# Mutating a minibinder against a putative tRNA methyltransferase

The target was the putative tRNA (cytidine(34)-2'-O)-methyltransferase of Lactococcus lactis subsp. cremoris.

Target sequence: MNHIALFEPRIHFNTGNIARTCAATNTVLHLIEPFGFEISDKHLKRAGLDYWDKVNIVYHKNLQDFMNSIADGGQLYLVSKFAEHVYSDVDYSDDKKDHYFLFGREDTGLPEEFMHEHRDECIRIPMNDEHVRSLNLSNCACMIVYEALKQQEFRGLELVHTYEKDKLK

Starting minibinder: MSEEERILLDQVKEQVEGYFQVGARILAKRSLEAREGFMRDYFALKAKADAGEVTSYELQDRFIDIMDKYMTDEEIDEMKAEAA

Co-folded model of the target and the binder:
């Protein structure tokens, strides 16, 4: 099973876009407190969190609580622009494993000491470092989960659309 | 402001502008009065953000209030689907 974990997310719109991706891909969404925004019925609907009821969302009080929740035999990946492992060179194909993709805060990333302790578990999305400092958090989450899904042959997703109106016919 | 807050504010400013452009176009289909109000309130908020007078949290929260003031639930859903 694929999991996306957000460490102390700060921006409603990023979390909302990631929730949409999780709903579309049957991915579990982990939210690690504290948040930089309120979770309220009004803001859920307006901040792009209207996919909330279609996603399995797990709340954690802190990073250690998230770490304690990782399933036996589960694999952790830390998404960092500083990582040595290119994300697409890692094997995500084992459907019997839980794959946990942990992302840092939009402003500060993951705690530096934590990344050092988990250096071998860090993965990077390649980019032109001269042109941009980083990619948007929701774009990163989408790219990572779809690489994992591609290696898993998109099992559990519709390879052929199910819409009643086929605009290509 | 701190470097961290500037990073967050810059991201939110970009995202809110994207939502604004789509939202204004959607509102033009139903109500020029709503579009005019939406534009007026957005540009007042943008001016404060550019002047450093609001945090990234306040910008997010106030833009949500602007959407809620002028747009229907269906229009907000359409805007999110198109701007995402």
């Amino acid at each position: 099973m694929n999991h996306i974990a957000l460490f102390e997310p700060r921006i409603h719109f990023n979390t909302g876009n990631i929730a949409r991706t999780c709903a579309a891909t049957n991915t579990v969404l982990h939210l690690i407190e504290p948040f930089g925004f309120e979770i309220s019925d009004k803001h859920l609907k307006r901040a792009g969190l209207d996919y909330w009821d279609k996603v399995n969302i797990v709340y954690h009080k802190n990073l250690q609580d998230f770490m304690n929740s990782i399933a036996d035999g589960g694999q952790l990946y830390l998404v960092s622009k500083f990582a040595e492992h290119v994300y697409s060179d890692v094997d995500y194909s084992d459907d019997k494993k839980d794959h946990y993709f942990l992302f840092g805060r939009e402003d500060t990333g993951l705690p530096e000491e934590f990344m050092h302790e988990h250096r071998d578990e860090c993965i990077r999305i390649p980019m032109n470092d001269e042109h941009v400092r980083s990619l948007n958090l929701s774009n990163c989450a989408c790219m990572i989960v779809y690489e994992a899904l591609k290696q898993q042959e998109f099992r559990g997703l519709e390879l052929v659309h199910t819409y009643e109106k086929d605009k290509l016919k | 402001m701190s470097e961290e807050e500037r990073i967050l504010l810059d991201q939110v400013k970009e995202q809110v502008e994207g939502y604004f452009q789509v939202g204004a176009r959607i509102l033009a289909k139903r109500s020029l009065e709503a579009r005019e109000g939406f534009m007026r309130d957005y540009f007042a908020l943008k001016a404060k953000a550019d002047a450093g007078e609001v945090t990234s949290y306040e910008l997010q929260d106030r833009f949500i209030d602007i959407m809620d003031k002028y747009m229907t639930d269906e229009e907000i859903d359409e805007m999110k689907a198109e701007a995402a």

All structures and binding outcomes here were predicted by computation, and none was measured.

1. The first design carried Leu8Glu + Gln11Trp + Ala84Leu. In binder helix 1, Leu8 had rested on target Arg10, Ile11, Glu106 and Asp107, and Gln11 had hydrogen-bonded to the target's Glu106 backbone. Terminal Ala84 had made little contact. Predicted binding was far poorer, so the starting sequence remained the working design. Glu8 formed salt bridges with target Arg10 and Arg105 but sat near Asp107, while Trp11 lost the backbone bond. Charge repulsion and aromatic bulk may both have hurt.

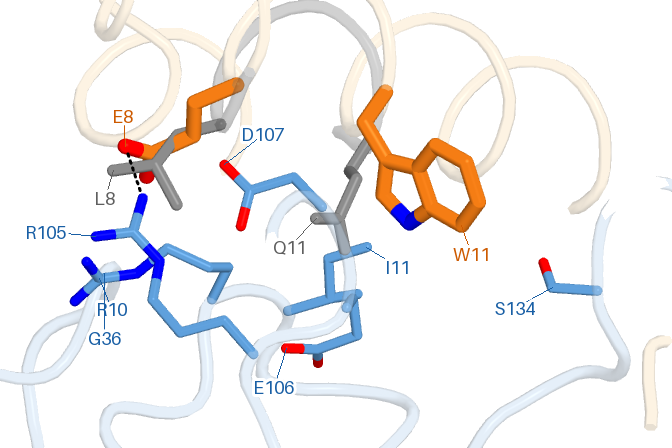
Leu8Glu + Gln11Trp near target Arg10, Arg105, Glu106 and Asp107, with the old binder laid onto the new pose, old side chains gray, new ones orange and target residues blue. Dashes in these pictures mark polar contacts in a single prediction; the discussion ignores those that don't recur across predictions.

2. Next came Gln11Glu + Asp73Pro + Lys80Phe. Gln11 had touched target Ile11 and Glu106. In helix 4, Asp73 had paired with target Lys45 and Arg46, and Lys80 with target Asp50. This was a better predicted binder and became the working design. Glu11 hydrogen-bonded to target Asn14 and Asn136, Pro73 made no lasting contact, and Phe80 settled against target Phe13, Ala47 and Gly48. Covering that nonpolar patch plausibly helped, although the three contributions could not be separated.

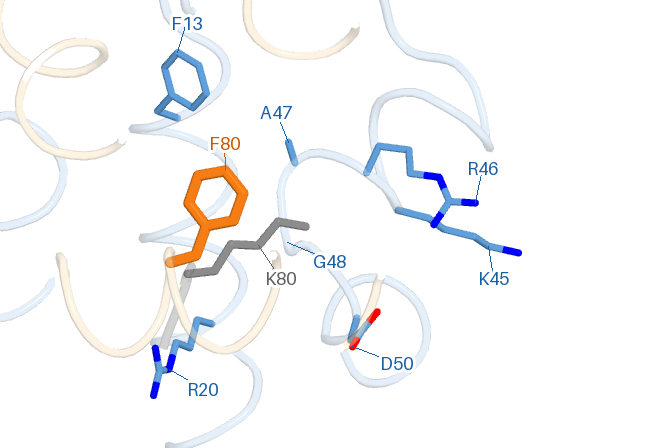
Lys80Phe among target Phe13, Lys45, Ala47, Gly48 and Asp50.

3. Tyr19Trp + Gln60Leu + Phe80Gln changed three residues that had touched target Phe13. Tyr19 had also hydrogen-bonded to target Asn17, and Gln60, in helix 3, to the target backbone at Arg10 and His12. The result was a far poorer predicted binder. The pose shifted, Leu60 merely leaned on target His12, and Gln80 left the nonpolar patch to bond with the target's Arg46 backbone. Losing polar anchors and aromatic packing together was the likely cause.

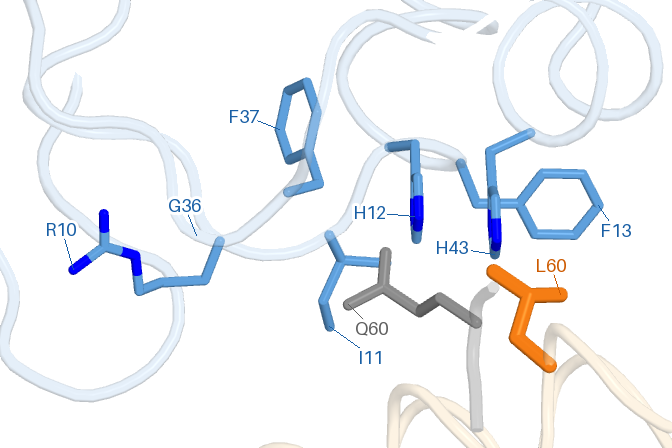
Gln60Leu beside target Arg10, Ile11, His12 and Phe13.

4. Asp61Thr + Ile76Arg + Ala81Gln replaced a hydrogen-bond partner of target His43 and two helix 4 residues that had scarcely reached the target. Predicted binding hardly moved, and the mutations were dropped. Thr61 still met target His43, and Gln81 reached target Arg20 and Tyr51, but Arg76 approached the like charge of target Arg46. Gains and costs may have cancelled.

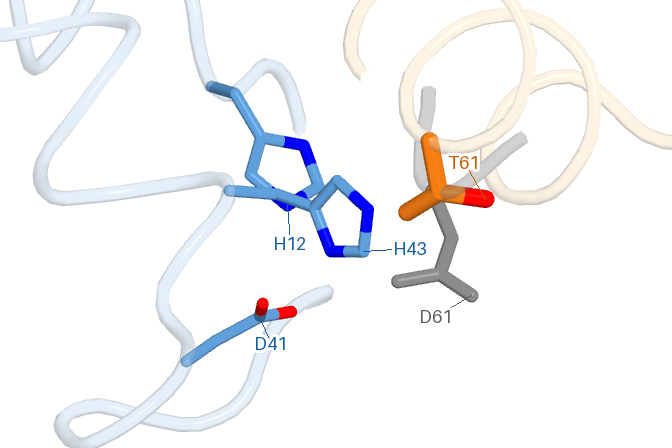
Asp61Thr with target His12, Asp41 and His43.

5. Leu8His + Gln15Tyr + Asp77Leu followed. Leu8 had lain against target Arg10, Ile11 and Asp107, Gln15 had hydrogen-bonded to target Asn14, and Asp77 had sat near target Asp50. This design was a much poorer predicted binder. It could not be placed reliably on the target, so no contacts explained the loss. Like the first design, it had given up Leu8, which suggested a role for that residue.

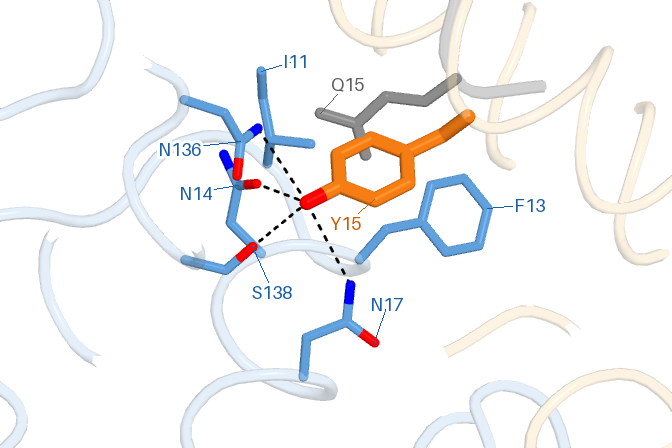
Gln15Tyr with target Ile11, Phe13, Asn14 and Asn17.

6. Before Gln15Met + Tyr57Leu + Asp68Glu, Gln15 had bonded to target Asn14, Tyr57 had contacted target Gly36, Phe37 and Glu38, and Asp68 had paired with target Arg46. The prediction was about the same, and the working design stood. Met15 lay against target Phe13 and Asn14, Leu57 made only glancing contact, and Glu68 preserved the salt bridge. The hydrogen bonds from binder positions 15 and 57 appeared dispensable.

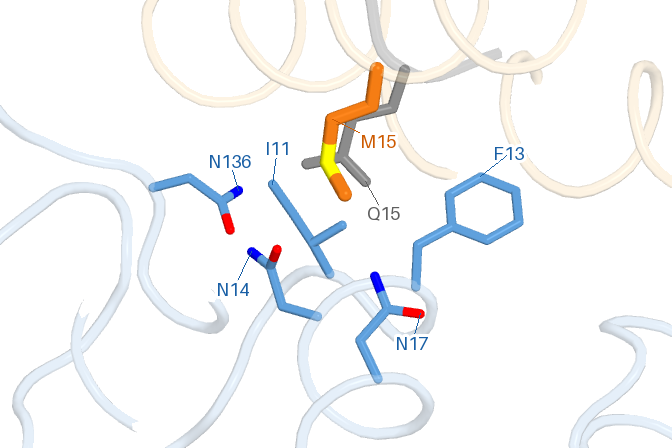
Gln15Met near target Phe13, Asn14 and Asn136.

7. Glu11Phe alone replaced a residue that had touched target Ile11 and hydrogen-bonded to target Asn14 and Asn136. It gave a poorer predicted binder. Phe11 kept only the Ile11 contact. The missing bonds need not have been the cause, since a large, rigid ring may simply have fitted badly in this mostly polar site.

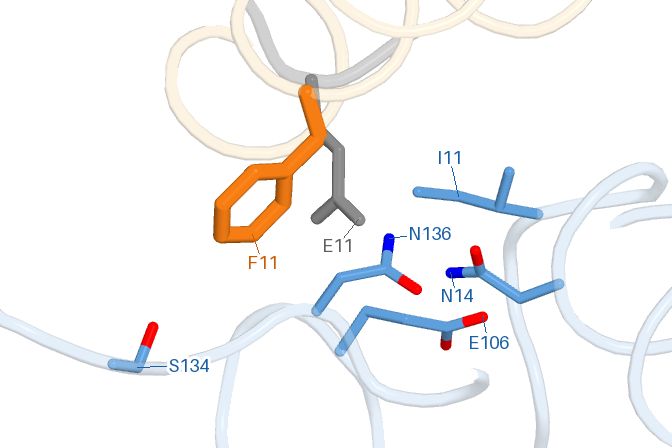
Glu11Phe among target Ile11, Asn14, Glu106 and Asn136.

8. Phe80Ile exchanged the ring lying on target Phe13, Ala47 and Gly48 for a branched aliphatic side chain. Predicted binding was poorer. Ile80 touched target Leu49 instead, and binder Tyr19 lost its bond to target Asn17. Hydrophobicity alone seemed insufficient here, probably because the patch suited the reach and flat face of phenylalanine.

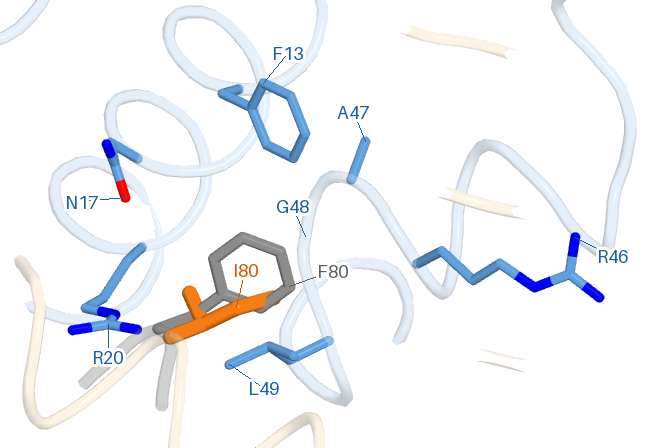
Phe80Ile near target Phe13, Ala47, Gly48 and Leu49.

9. Glu11Arg + Val16Ile + Asp61Asn reversed the charge facing target Asn14 and Asn136, enlarged a residue on target Phe13, and neutralized the partner of target His43. The design was a comparable predicted binder and was not kept. Arg11 hydrogen-bonded to target Ser134 and the Glu106 backbone, while Ile16 and Asn61 retained their partners. Position 11 apparently accepted either charge on a flexible side chain.

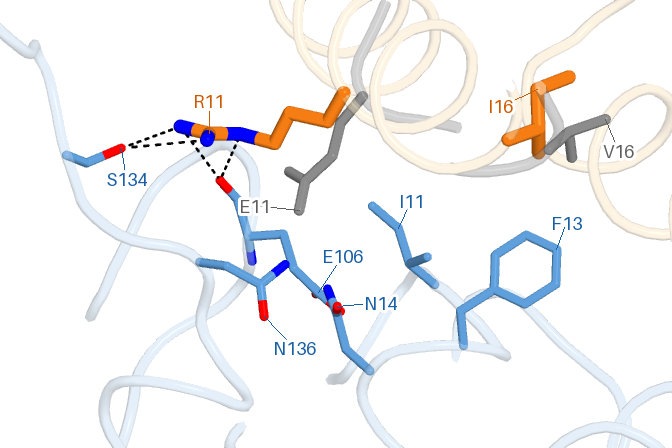
Glu11Arg + Val16Ile with target Ile11, Phe13, Glu106 and Ser134.

10. Val12Met lengthened a helix 1 residue that had rested on target Ile11. A poorer predicted binder resulted. Met12 additionally reached target Phe13, but binder Val16 lost contact with that ring and binder Tyr19 lost its bond to target Asn17. The longer side chain probably crowded its neighbors, costing more than it added.

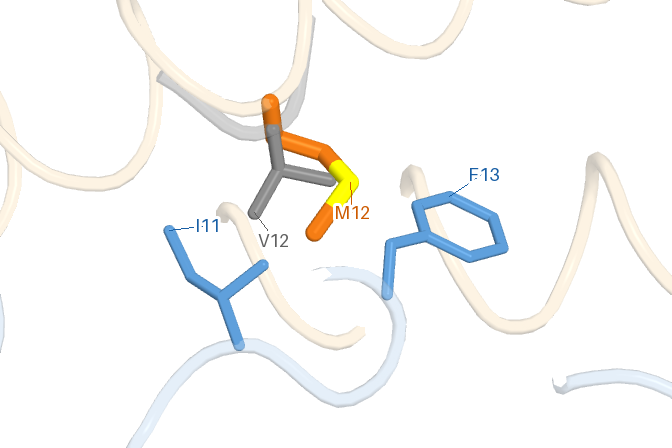
Val12Met beside target Ile11 and Phe13.

11. Ala81His enlarged a helix 4 residue that had only grazed target Arg20. Predicted binding was essentially unchanged, and alanine stayed. His81 lay against Arg20 and hydrogen-bonded to it. Such a bond at the edge of an interface may gain little, because water can satisfy both partners.

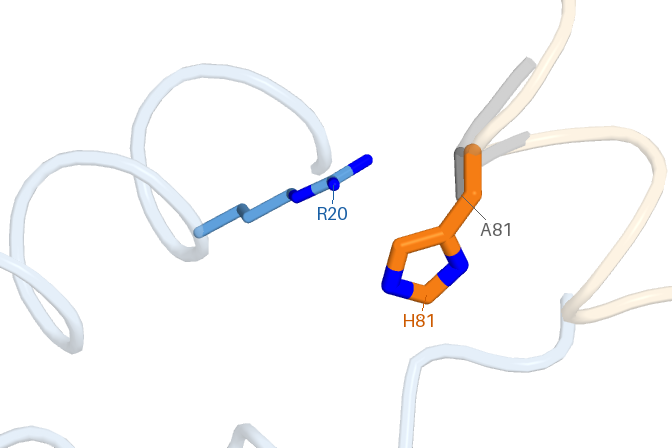
Ala81His next to target Arg20.

12. Ile64Ser put a small polar residue in helix 3, where isoleucine had pressed against target His12 and Arg46. This slightly better predicted binder became the working design. Ser64 hydrogen-bonded to His12, and binder Gln60 gained packing on the same histidine. A small hydroxyl group probably suited these polar surroundings better than a bulky hydrocarbon.

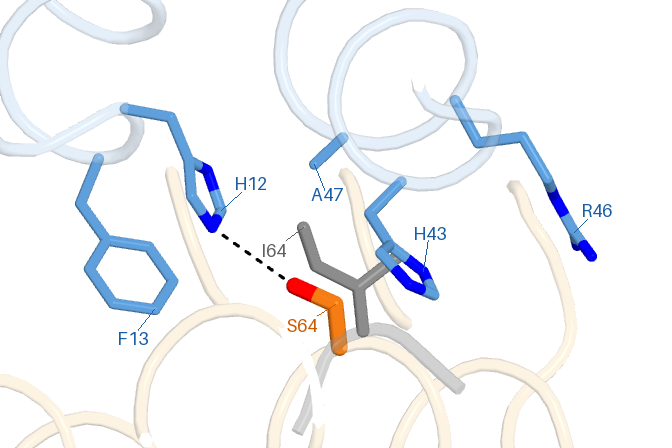
Ile64Ser among target His12, His43 and Arg46.

13. Glu11Leu removed the charge from a residue that now touched target Ile11 and bonded to target Asn14. The design was neither a better nor a poorer predicted binder, so glutamate remained. Leu11 rested on target Ile11 and Glu106 without hydrogen bonds. This suggested that the trouble with phenylalanine had been its shape or size more than the lost bonds.

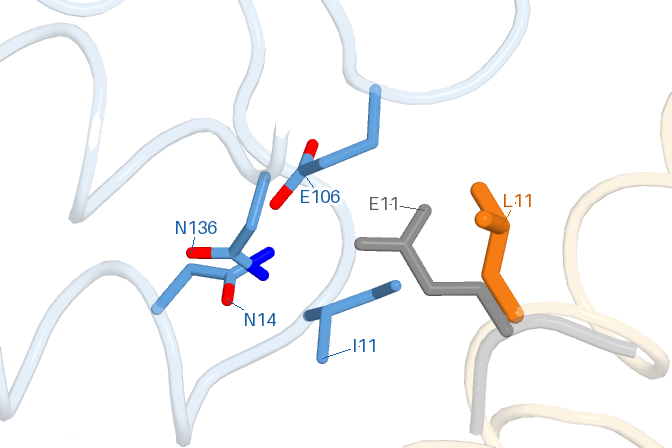
Glu11Leu near target Ile11, Asn14 and Glu106.

14. Phe63Tyr added a hydroxyl to a helix 3 ring that had leaned on target Phe13. It made no clear difference to predicted binding and was set aside. Tyr63 kept that contact, and its hydroxyl found no target partner, so the two rings seemed interchangeable.

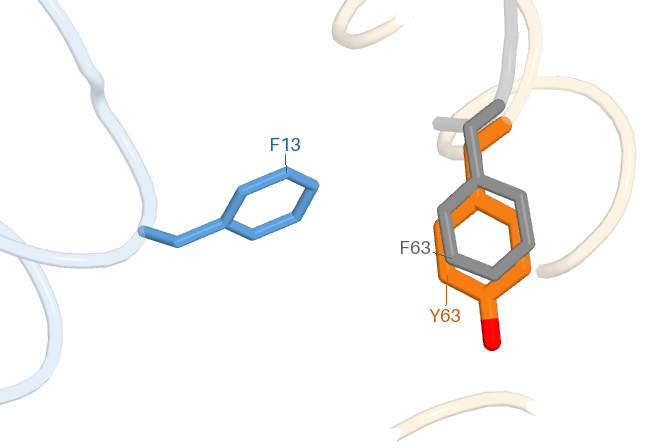
Phe63Tyr beside target Phe13.

15. Val16Trp placed a much larger side chain where valine had touched target Phe13. The design was a poorer predicted binder. Trp16 still met Phe13, but binder Phe63 no longer did, and binder Tyr19 lost its bond to target Asn17. Since isoleucine had been tolerated in design 9, tryptophan likely exceeded the available room.

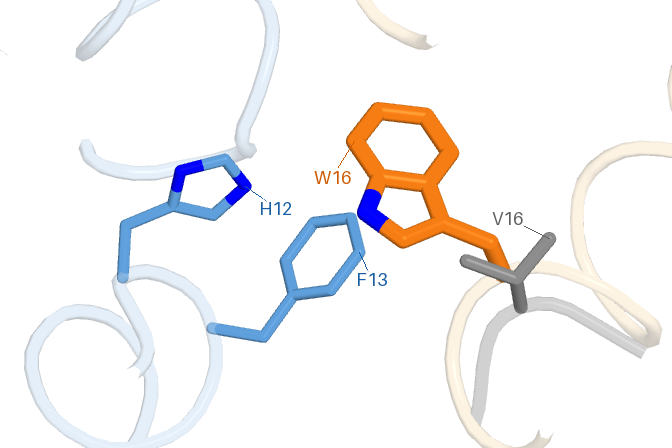
Val16Trp with target His12 and Phe13.

16. Gln15Leu + Asp68Ile + Pro73Asp spanned three helices. Gln15 had bonded to target Asn14, Asp68 had formed a salt bridge with target Arg46, and Pro73 had lacked a consistent partner. Predicted binding was slightly better, and all three mutations entered the working design. Leu15 only brushed the target, Ile68 lay along target Lys42 and Arg46, and the restored Asp73 paired with Arg46. The binder may have benefited from covering the hydrocarbon stems of these basic residues while keeping a salt bridge, though no mutation was tested alone.

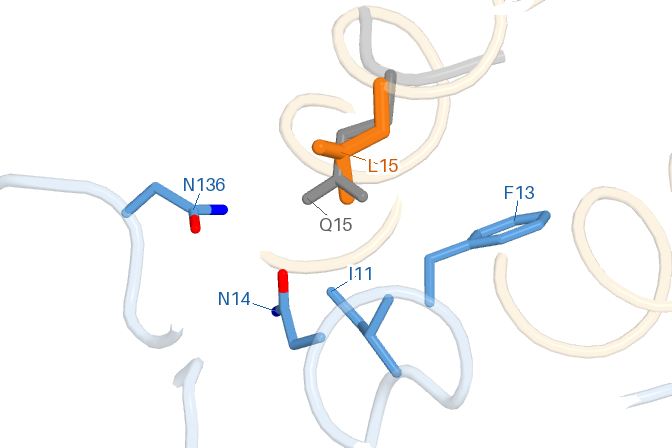
Gln15Leu near target Ile11, Phe13, Asn14 and Asn136.

17. Asp65Arg reversed a helix 3 charge that had paired with target Lys42. The prediction stayed about level, and the mutation was not adopted. Arg65 sat near target Arg46, and both it and binder Asp61 were left without a salt bridge to Lys42. Those pairs apparently contributed little, perhaps because water screened them.

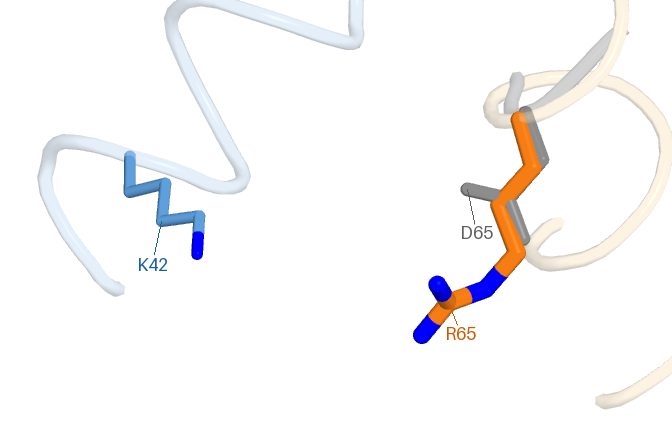
Asp65Arg with target Lys42.

18. Glu36Ala + Asp65Ala + Lys69Glu altered the same partner of target Lys42 and two residues without regular target contacts. It was a similar predicted binder, leaving the working design as it was. Ala65 just skimmed target His43, and the other two stayed out of the interface. Again the salt bridge from position 65 seemed optional.

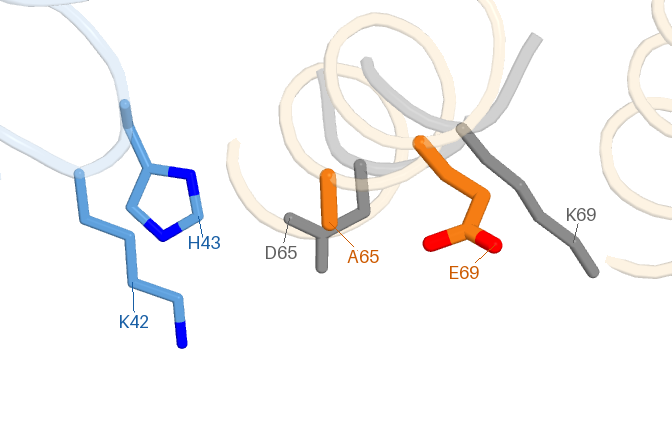
Asp65Ala + Lys69Glu with target Lys42 and His43.

19. Glu11Leu + Gln60Val + Asp77Tyr replaced three polar residues. Glu11 had bonded to target Asn14 and Asn136, Gln60 to target Arg10 and His12, and Asp77 had paired with target Arg20. Predicted binding was far poorer. Val60 touched target His12 and Phe13 without hydrogen bonds, Tyr77 reached target Leu49 and Tyr51, and binder Leu8 slipped off target Glu106 and Asp107. Glu11Leu had been harmless alone, so suspicion fell on the other two, especially at position 60, which had also changed in design 3.

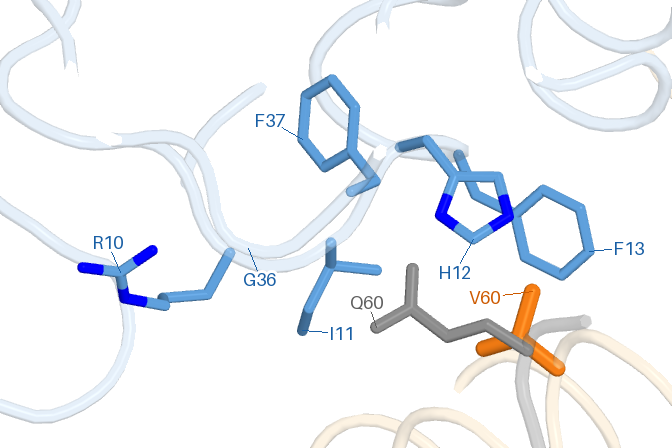
Gln60Val beside target Arg10, Ile11, His12 and Phe13.

The best overall was design 16, a far better predicted binder than the start, from which it differed by Gln11Glu + Gln15Leu + Ile64Ser + Asp68Ile + Lys80Phe.

Final sequence: MSEEERILLDEVKELVEGYFQVGARILAKRSLEAREGFMRDYFALKAKADAGEVTSYELQDRFSDIMIKYMTDEEIDEMFAEAA

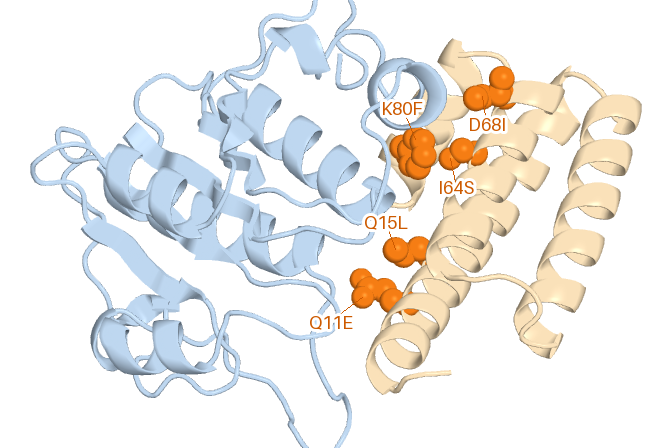
The final complex, with the target pale blue, the binder pale orange and side chains that differ from the start as orange spheres.

The predictions favored a close nonpolar fit around target Ile11 and Phe13, with compact side chains at binder positions 12 and 16, aromatic rings at 19 and 63, and phenylalanine at 80. They also favored keeping binder Leu8 and the backbone-bonding Gln60, although both were only changed alongside other residues. Serine at 64 suited target His12, and binder Ile68 with Asp73 appeared to suit target Arg46. Binder positions 61, 65 and 81 were tolerant, and position 11 accepted glutamate, arginine or leucine. The changes to avoid, by these predictions, were an aromatic ring at 11, methionine at 12, tryptophan at 16, an aliphatic residue at 60, and loss of the ring at 80.